The target is the glycine cleavage system H protein of Xanthomonas campestris pv. campestris. Its binding site spans strands, loops and a helical stretch, mixing nonpolar side chains with acidic ones.

Target sequence: MSEIPGDLKFLKSHEWARVEGNGRVTVGISDHAQGLLGDLVYVELPAVGDTVQAGNGAAVVESVKAASDVYSPVTGTVVEVNASLSDKPETINEDAYGEGWIFVVEIDDKEQLNELLAPDDYAELLEDDAH

Starting design, a 66-residue minibinder: SAEFASFLAIVERRLSPSEQEEFFDAARRRFGGVPESEWEFILPELVDLFREVVREHNRRRRRAAR

Here is the predicted structure of the unmutated complex.
């Protein structure tokens, strides 16, 4: 049974978004995504102050199997990055939904959250991709 | 293997030439009992070493920025 956190929203590209309630959105990659990538060896973080746009790359994760852009689920400004990932990228493999968070975006327009996948819709997408 | 070749590309992309030399010197010291033609079979151990080298480089860079 896959554990899809009920408090998150998702992109089809397997990024998650946690709405923090203060205009901030925390972003990471799903447990499914880290499983597909395998052991991460490098994370390229955005800079605090960067502007990001929904659907565009904001960070990069690399494993021996693949390199993947981490797309931002929202448009806004990066206000925090998980700097520990520069030293220990495997934290994403170990705790993708928790300590494996990658960056935080401050947003002005909460309506963009309505375009993200709810947990049940993301779970359905995972079922369809498996077939 | 394709994964070993991809790992070597990451080493080349993410480390400077001097850091690459440091990495391979450390690998030869740590895994000297393994012929280099067989290093594809110890890829997890080589990845761990790469992470150590990147972490040490990050520490040195933070000290230099002080």
């Amino acid at each position: 049974m896959s554990e899809i956190p009920g408090d998150l929203k998702f992109l089809k590209s397997h990024e998650w978004a946690r709405v923090e309630g203060n205009g901030r959105v925390t972003v990471g990659i799903s447990d499914h995504a880290q499983g597909l990538l395998g052991d991460l060896v490098y994370v390229e973080l955005p800079a605090v102050g960067d502007t990001v746009q929904a659907g565009n790359g904001a960070a990069v994760v690399e494993s021996v199997k693949a390199a993947s852009d981490v797309y931002s689920p929202v448009t806004g400004t990066v206000v925090e990055v998980n700097a520990s990932l520069s030293d220990k990228p495997e934290t994403i493999n170990e705790d993708a939904y928790g300590e494996g968070w990658i960056f935080v975006v401050e947003i002005d327009d909460k309506e963009q959250l309505n375009e993200l996948l709810a947990p049940d819709d993301y779970a359905e997408l995972l079922e369809d991709d498996a077939h | 293997s394709a994964e070993f070749a991809s790992f070597l590309a990451i080493v080349e992309r993410r480390l400077s030439p001097s850091e690459q030399e440091e990495f391979f010197d450390a690998a030869r010291r740590r895994f000297g009992g393994v012929p280099e033609s067989e290093w594809e079979f110890i890829l997890p151990e080589l990845v761990d070493l790469f992470r150590e080298v990147v972490r040490e480089h990050n520490r040195r860079r933070r000290r230099a920025a002080r």

At the start, the binder's first helix meets target Val41, Tyr42, Glu44, Glu62, Val64 and Lys65, while its third helix reaches from target Leu40 and Val41 to Ser86, Asp87 and Glu90. Every structure and every effect of a swap is inferred from computation, not measured. Each trial starts from the reference, the best design so far.

Is the R51M, V54F, N58R variant predicted to retain less affinity than the reference? Yes, it is expected to retain less. In the reference, binder Arg51 hydrogen-bonds to the backbone of target Leu40 and forms a salt bridge with Glu90. Binder Val54 grazes target Tyr42 and Ser86, and binder Asn58 hydrogen-bonds to target Ser86 and Asp87. Losing polar links may explain the decline, but the variant cannot be placed reliably, and no swap can be blamed alone.

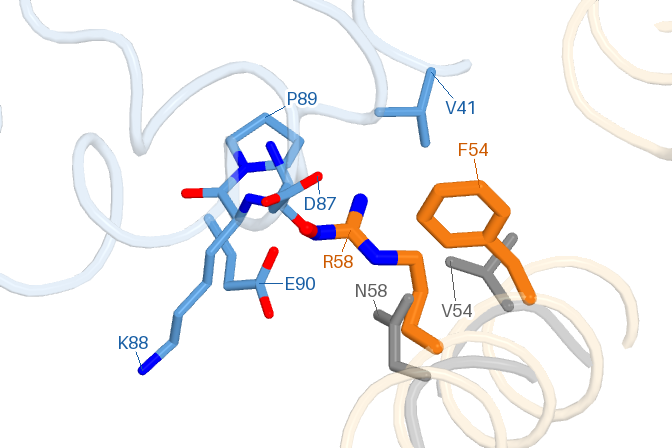
N58R and V54F near target Val41, Asp87 and Glu90, with the old binder overlaid on the new pose, old side chains gray, new ones orange and target residues blue. The close-ups each come from a single predicted structure, whose polar contacts are dashed; the text follows the consensus of the predictions, so the two can differ.

Should R51D be considered a predicted downgrade from the reference? Yes, a large one. Aspartate is much shorter than arginine and carries the same charge as target Glu90, so it probably forfeits both the salt bridge and the backbone hydrogen bond. Its own contacts are uncertain.

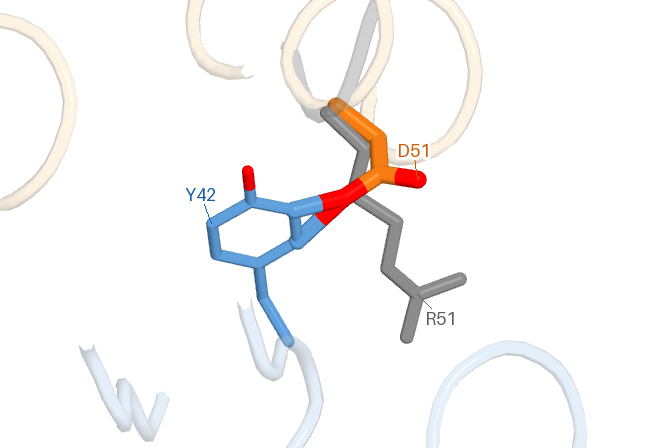
R51D near target Tyr42, with the old binder overlaid on the new pose.

Does F7L represent an improvement in predicted binding? Yes, an improvement, and it becomes the reference. Binder Leu7 rests against target Val64, as phenylalanine does before the swap. Binder Ser6 now also packs against that valine, while binder Leu43 loses touch with it. The smaller nonpolar side chain may let the first helix settle more comfortably against this loop.

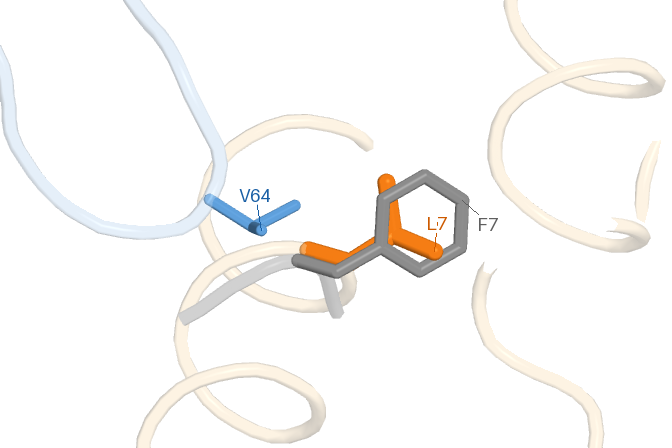
F7L beside target Val64.

Does the S6V, L7F, V47I variant retain less modelled affinity than the reference? Yes, it retains less. Binder Val6 still touches target Val64 but lacks serine's hydrogen bond to its backbone. Binder Phe7 also meets Val64, and position 47 switches to it from target Val41. Elsewhere, binder Arg14 loses its salt bridge to target Glu44, while binder Arg55 gains one to target Glu90. Undoing the helpful F7L plausibly contributes, though the swaps are not separated here.

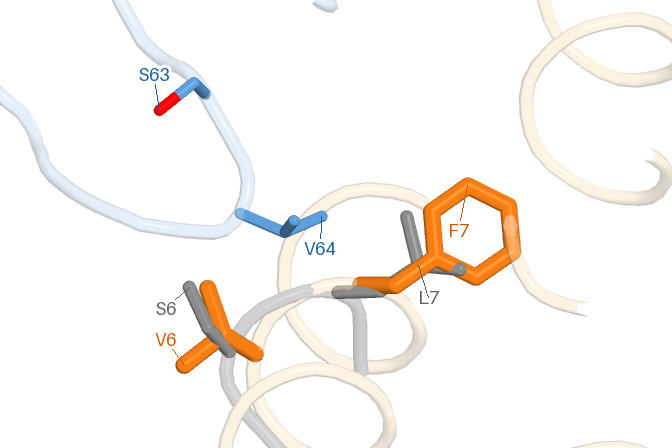
S6V and L7F beside target Ser63 and Val64.

Should the A5R, P44E variant count as a predicted downgrade? No, a slight upgrade, and both swaps carry forward. Neither binder position touches the target steadily, before or after, so contacts do not explain the gain. Replacing proline could steady the third helix, but that is conjecture.

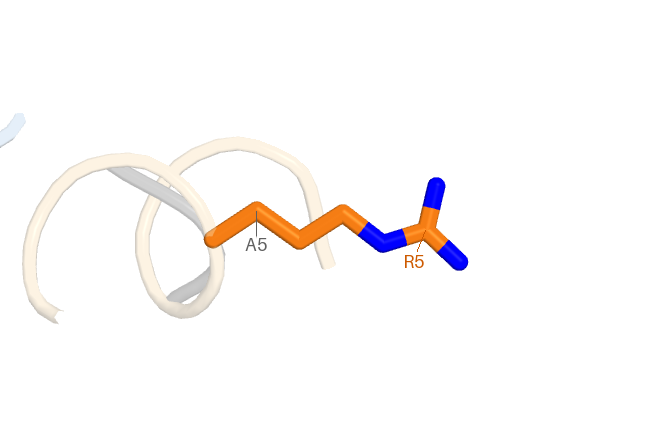
A5R, with no target residue near enough to draw.

Does the S6T, A9G, H57V variant improve computed binding? Yes, it does, and it becomes the reference. Binder Thr6 keeps serine's packing against target Val64 but not its hydrogen bond to the backbone, which suggests that this bond is dispensable. Binder positions 9 and 57 make no lasting target contact in either design. Threonine's extra methyl group may suit the valine, but the credit belongs to the swaps together.

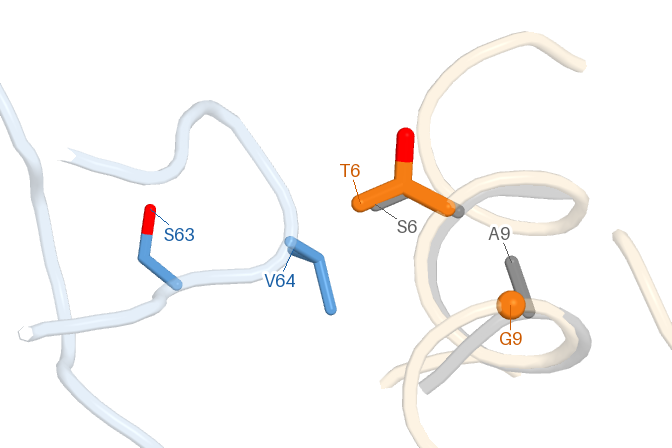
S6T and A9G with target Ser63 and Val64.

Is the R5A, E45D, R51Y variant expected to hold less affinity than the reference? Yes, far less. Binder Arg5 and Glu45 have no steady target partners in the reference, whereas Arg51 links the target's Leu40 backbone and Glu90. Uncharged tyrosine cannot form that salt bridge, making R51Y the likeliest cause, although the swaps come together and the variant's placement is unreliable.

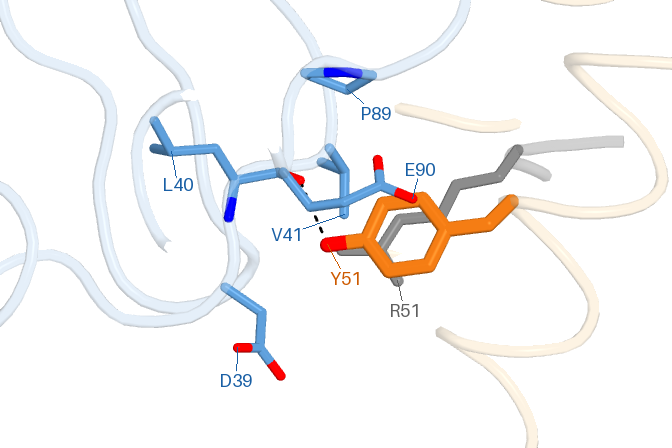
R51Y among target Asp39, Leu40, Val41 and Glu90.

Would the T6I, L7F, V47I variant be a downgrade in predicted binding? Yes, a steep one. Binder positions 6 and 7 stay against target Val64, and Ile47 presses on target Val41 and Val64, which the original valine only brushes. Binder Ile10 loses its contact with target Glu62, and the binder's Glu44 comes close to the like-charged target Asp39. Added bulk around target Val64 may shift the binder into a poorer fit.

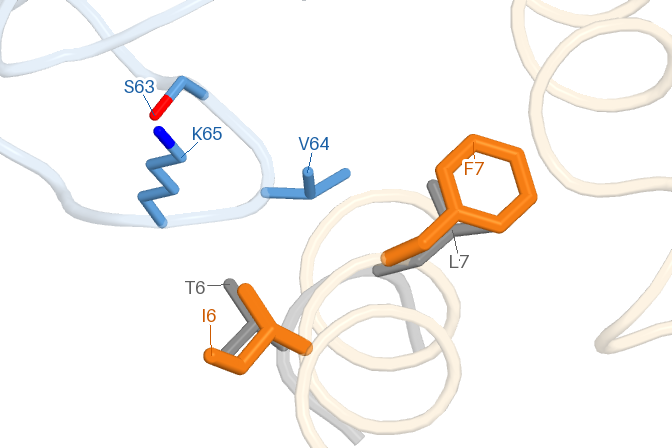
T6I and L7F beside target Ser63, Val64 and Lys65.

Does the E3D, R14H, F50Y variant represent an improvement in modelled binding? No, a large regression. Binder Arg14 forms salt bridges with target Glu44 and Glu62; histidine, shorter and mostly neutral, stays against target Tyr42 but replaces those bridges with only a hydrogen bond to Glu62. Binder Asp3 scarcely reaches target Val64, which glutamate packs against, and binder position 50 keeps target Val41 but loses Tyr42. Any of these losses could contribute.

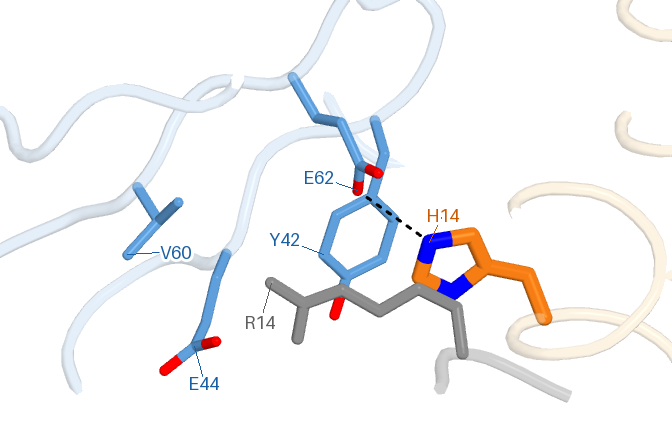
R14H among target Tyr42, Glu44, Val60 and Glu62.

Does the E3V, L43F, V47W variant keep less predicted affinity than the reference? Yes, much less. In the reference, binder Glu3 lies against target Val64, binder Leu43 has no steady partner, and binder Val47 lightly touches target Val41 and Val64. Tryptophan may be too large for that space, but without a dependable pose the cause remains open.

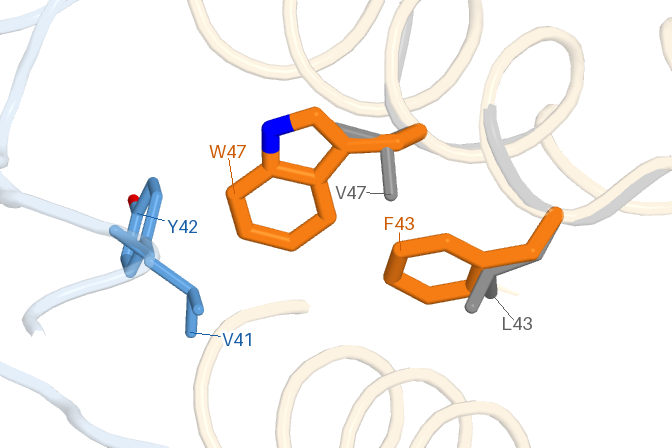
V47W and L43F near target Val41 and Tyr42, with the old binder overlaid on the new pose.

Should I10K be considered a downgrade in computed binding? Yes, a large downgrade. Binder Ile10 packs against target Glu62 in the reference. Lysine might seem a natural partner for glutamate, yet no trustworthy arrangement emerges. The position may depend on isoleucine's branched, nonpolar shape more than on charge.

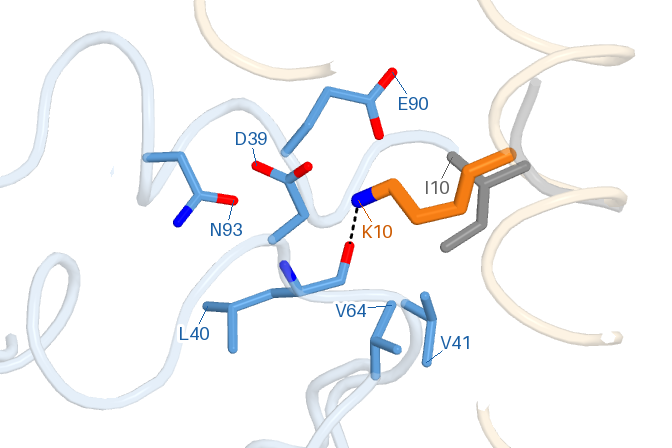
I10K near target Asp39, Val41, Val64 and Glu90, with the old binder overlaid on the new pose.

Does R51N improve predicted binding? No, it is a major regression. Asparagine can donate hydrogen bonds, but it lacks the length and charge with which binder Arg51 joins target Leu40 and Glu90. Its own contacts cannot be assigned with confidence. Since a neutral replacement also fares badly, the R51D result probably reflects more than charge repulsion.

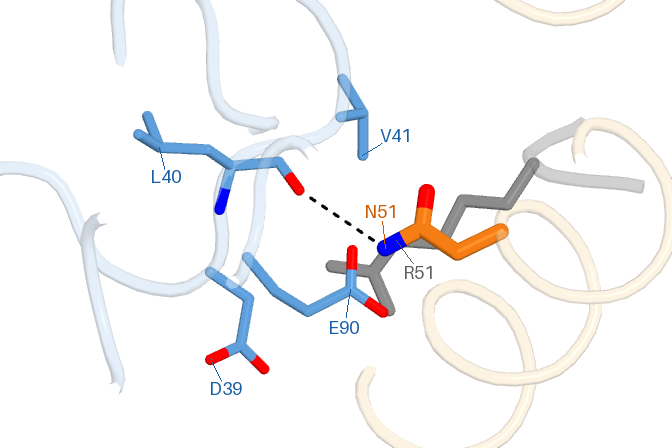
R51N among target Asp39, Leu40, Val41 and Glu90.

Is I10N expected to retain less affinity than the reference? Yes, far less. The swap puts a small polar amide where binder Ile10 leans on target Glu62, and the binder's placement becomes uncertain. Together with I10K, this suggests that the position needs nonpolar packing, whether for the interface or for the binder's own fold.

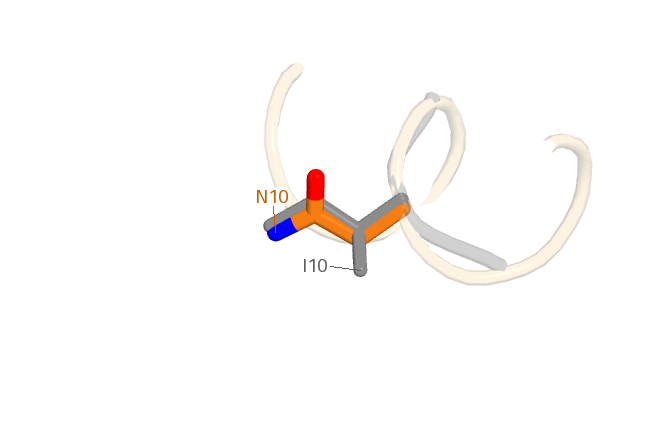
I10N, with the old binder overlaid on the new pose and no target residue near enough to draw.

Should N58R on its own count as a predicted downgrade? Yes, a severe one. Binder Asn58 hydrogen-bonds to the target's Ser86 backbone and to Asp87. Arginine instead packs against and hydrogen-bonds to target Tyr42 and Ser86, and bonds to the Val43 backbone, while binder Arg62 loses its salt bridge to target Asp87. The new contacts apparently cannot make up for those lost at Asp87.

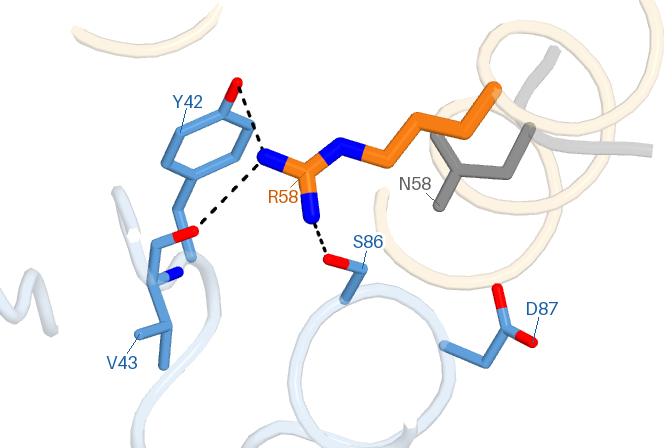
N58R among target Tyr42, Val43, Ser86 and Asp87.

Does the R14H, Q20L variant represent an improvement in expected binding? No, a large regression. Binder His14 packs against target Tyr42, Glu44 and Glu62 and hydrogen-bonds to Glu62, but arginine's salt bridges are gone. Binder position 20, in the second helix, has no steady target contact either way. Lost charge pairing is the likely cause and fits both variants containing R14H, though neither isolates it.

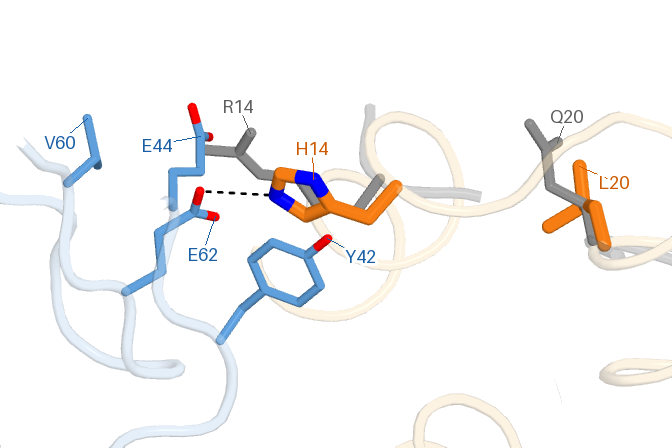
R14H and Q20L with target Tyr42, Glu44, Val60 and Glu62.

The best design overall carries A5R, S6T, F7L, A9G, P44E and H57V. It is predicted to bind far better than the starting design, with moderate confidence in its modelled interface.

Final sequence: SAEFRTLLGIVERRLSPSEQEEFFDAARRRFGGVPESEWEFILEELVDLFREVVREVNRRRRRAAR

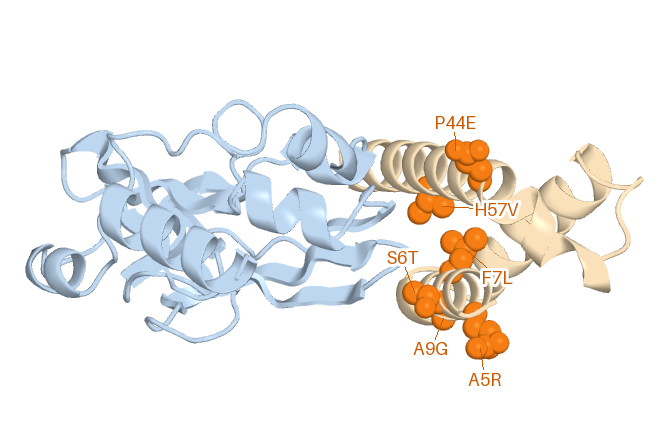
The final complex, with the target pale blue, the binder pale orange and side chains that differ from the start as orange spheres.

The predictions favor a binder that meets this target's acidic residues with long, positive side chains. On the first helix, binder Arg13 pairs with target Glu62, and binder Arg14 with target Glu44 and Glu62. On the third, binder Arg51 joins the target's Leu40 backbone and Glu90, while binder Arg55, Arg62 and the short amide of Asn58 engage target Asp87. They also favor well-fitted packing: binder Glu3, Thr6 and Leu7 around target Val64, nonpolar Ile10 against target Glu62, and aromatic Phe50 on target Val41 and Tyr42.

In the binder, the predictions argue against replacing Arg51, putting lysine or asparagine at position 10, lengthening Asn58 to arginine, or restoring Phe7. Less directly, because these changes come only in combination, they also disfavor histidine at position 14 and extra bulk at position 47.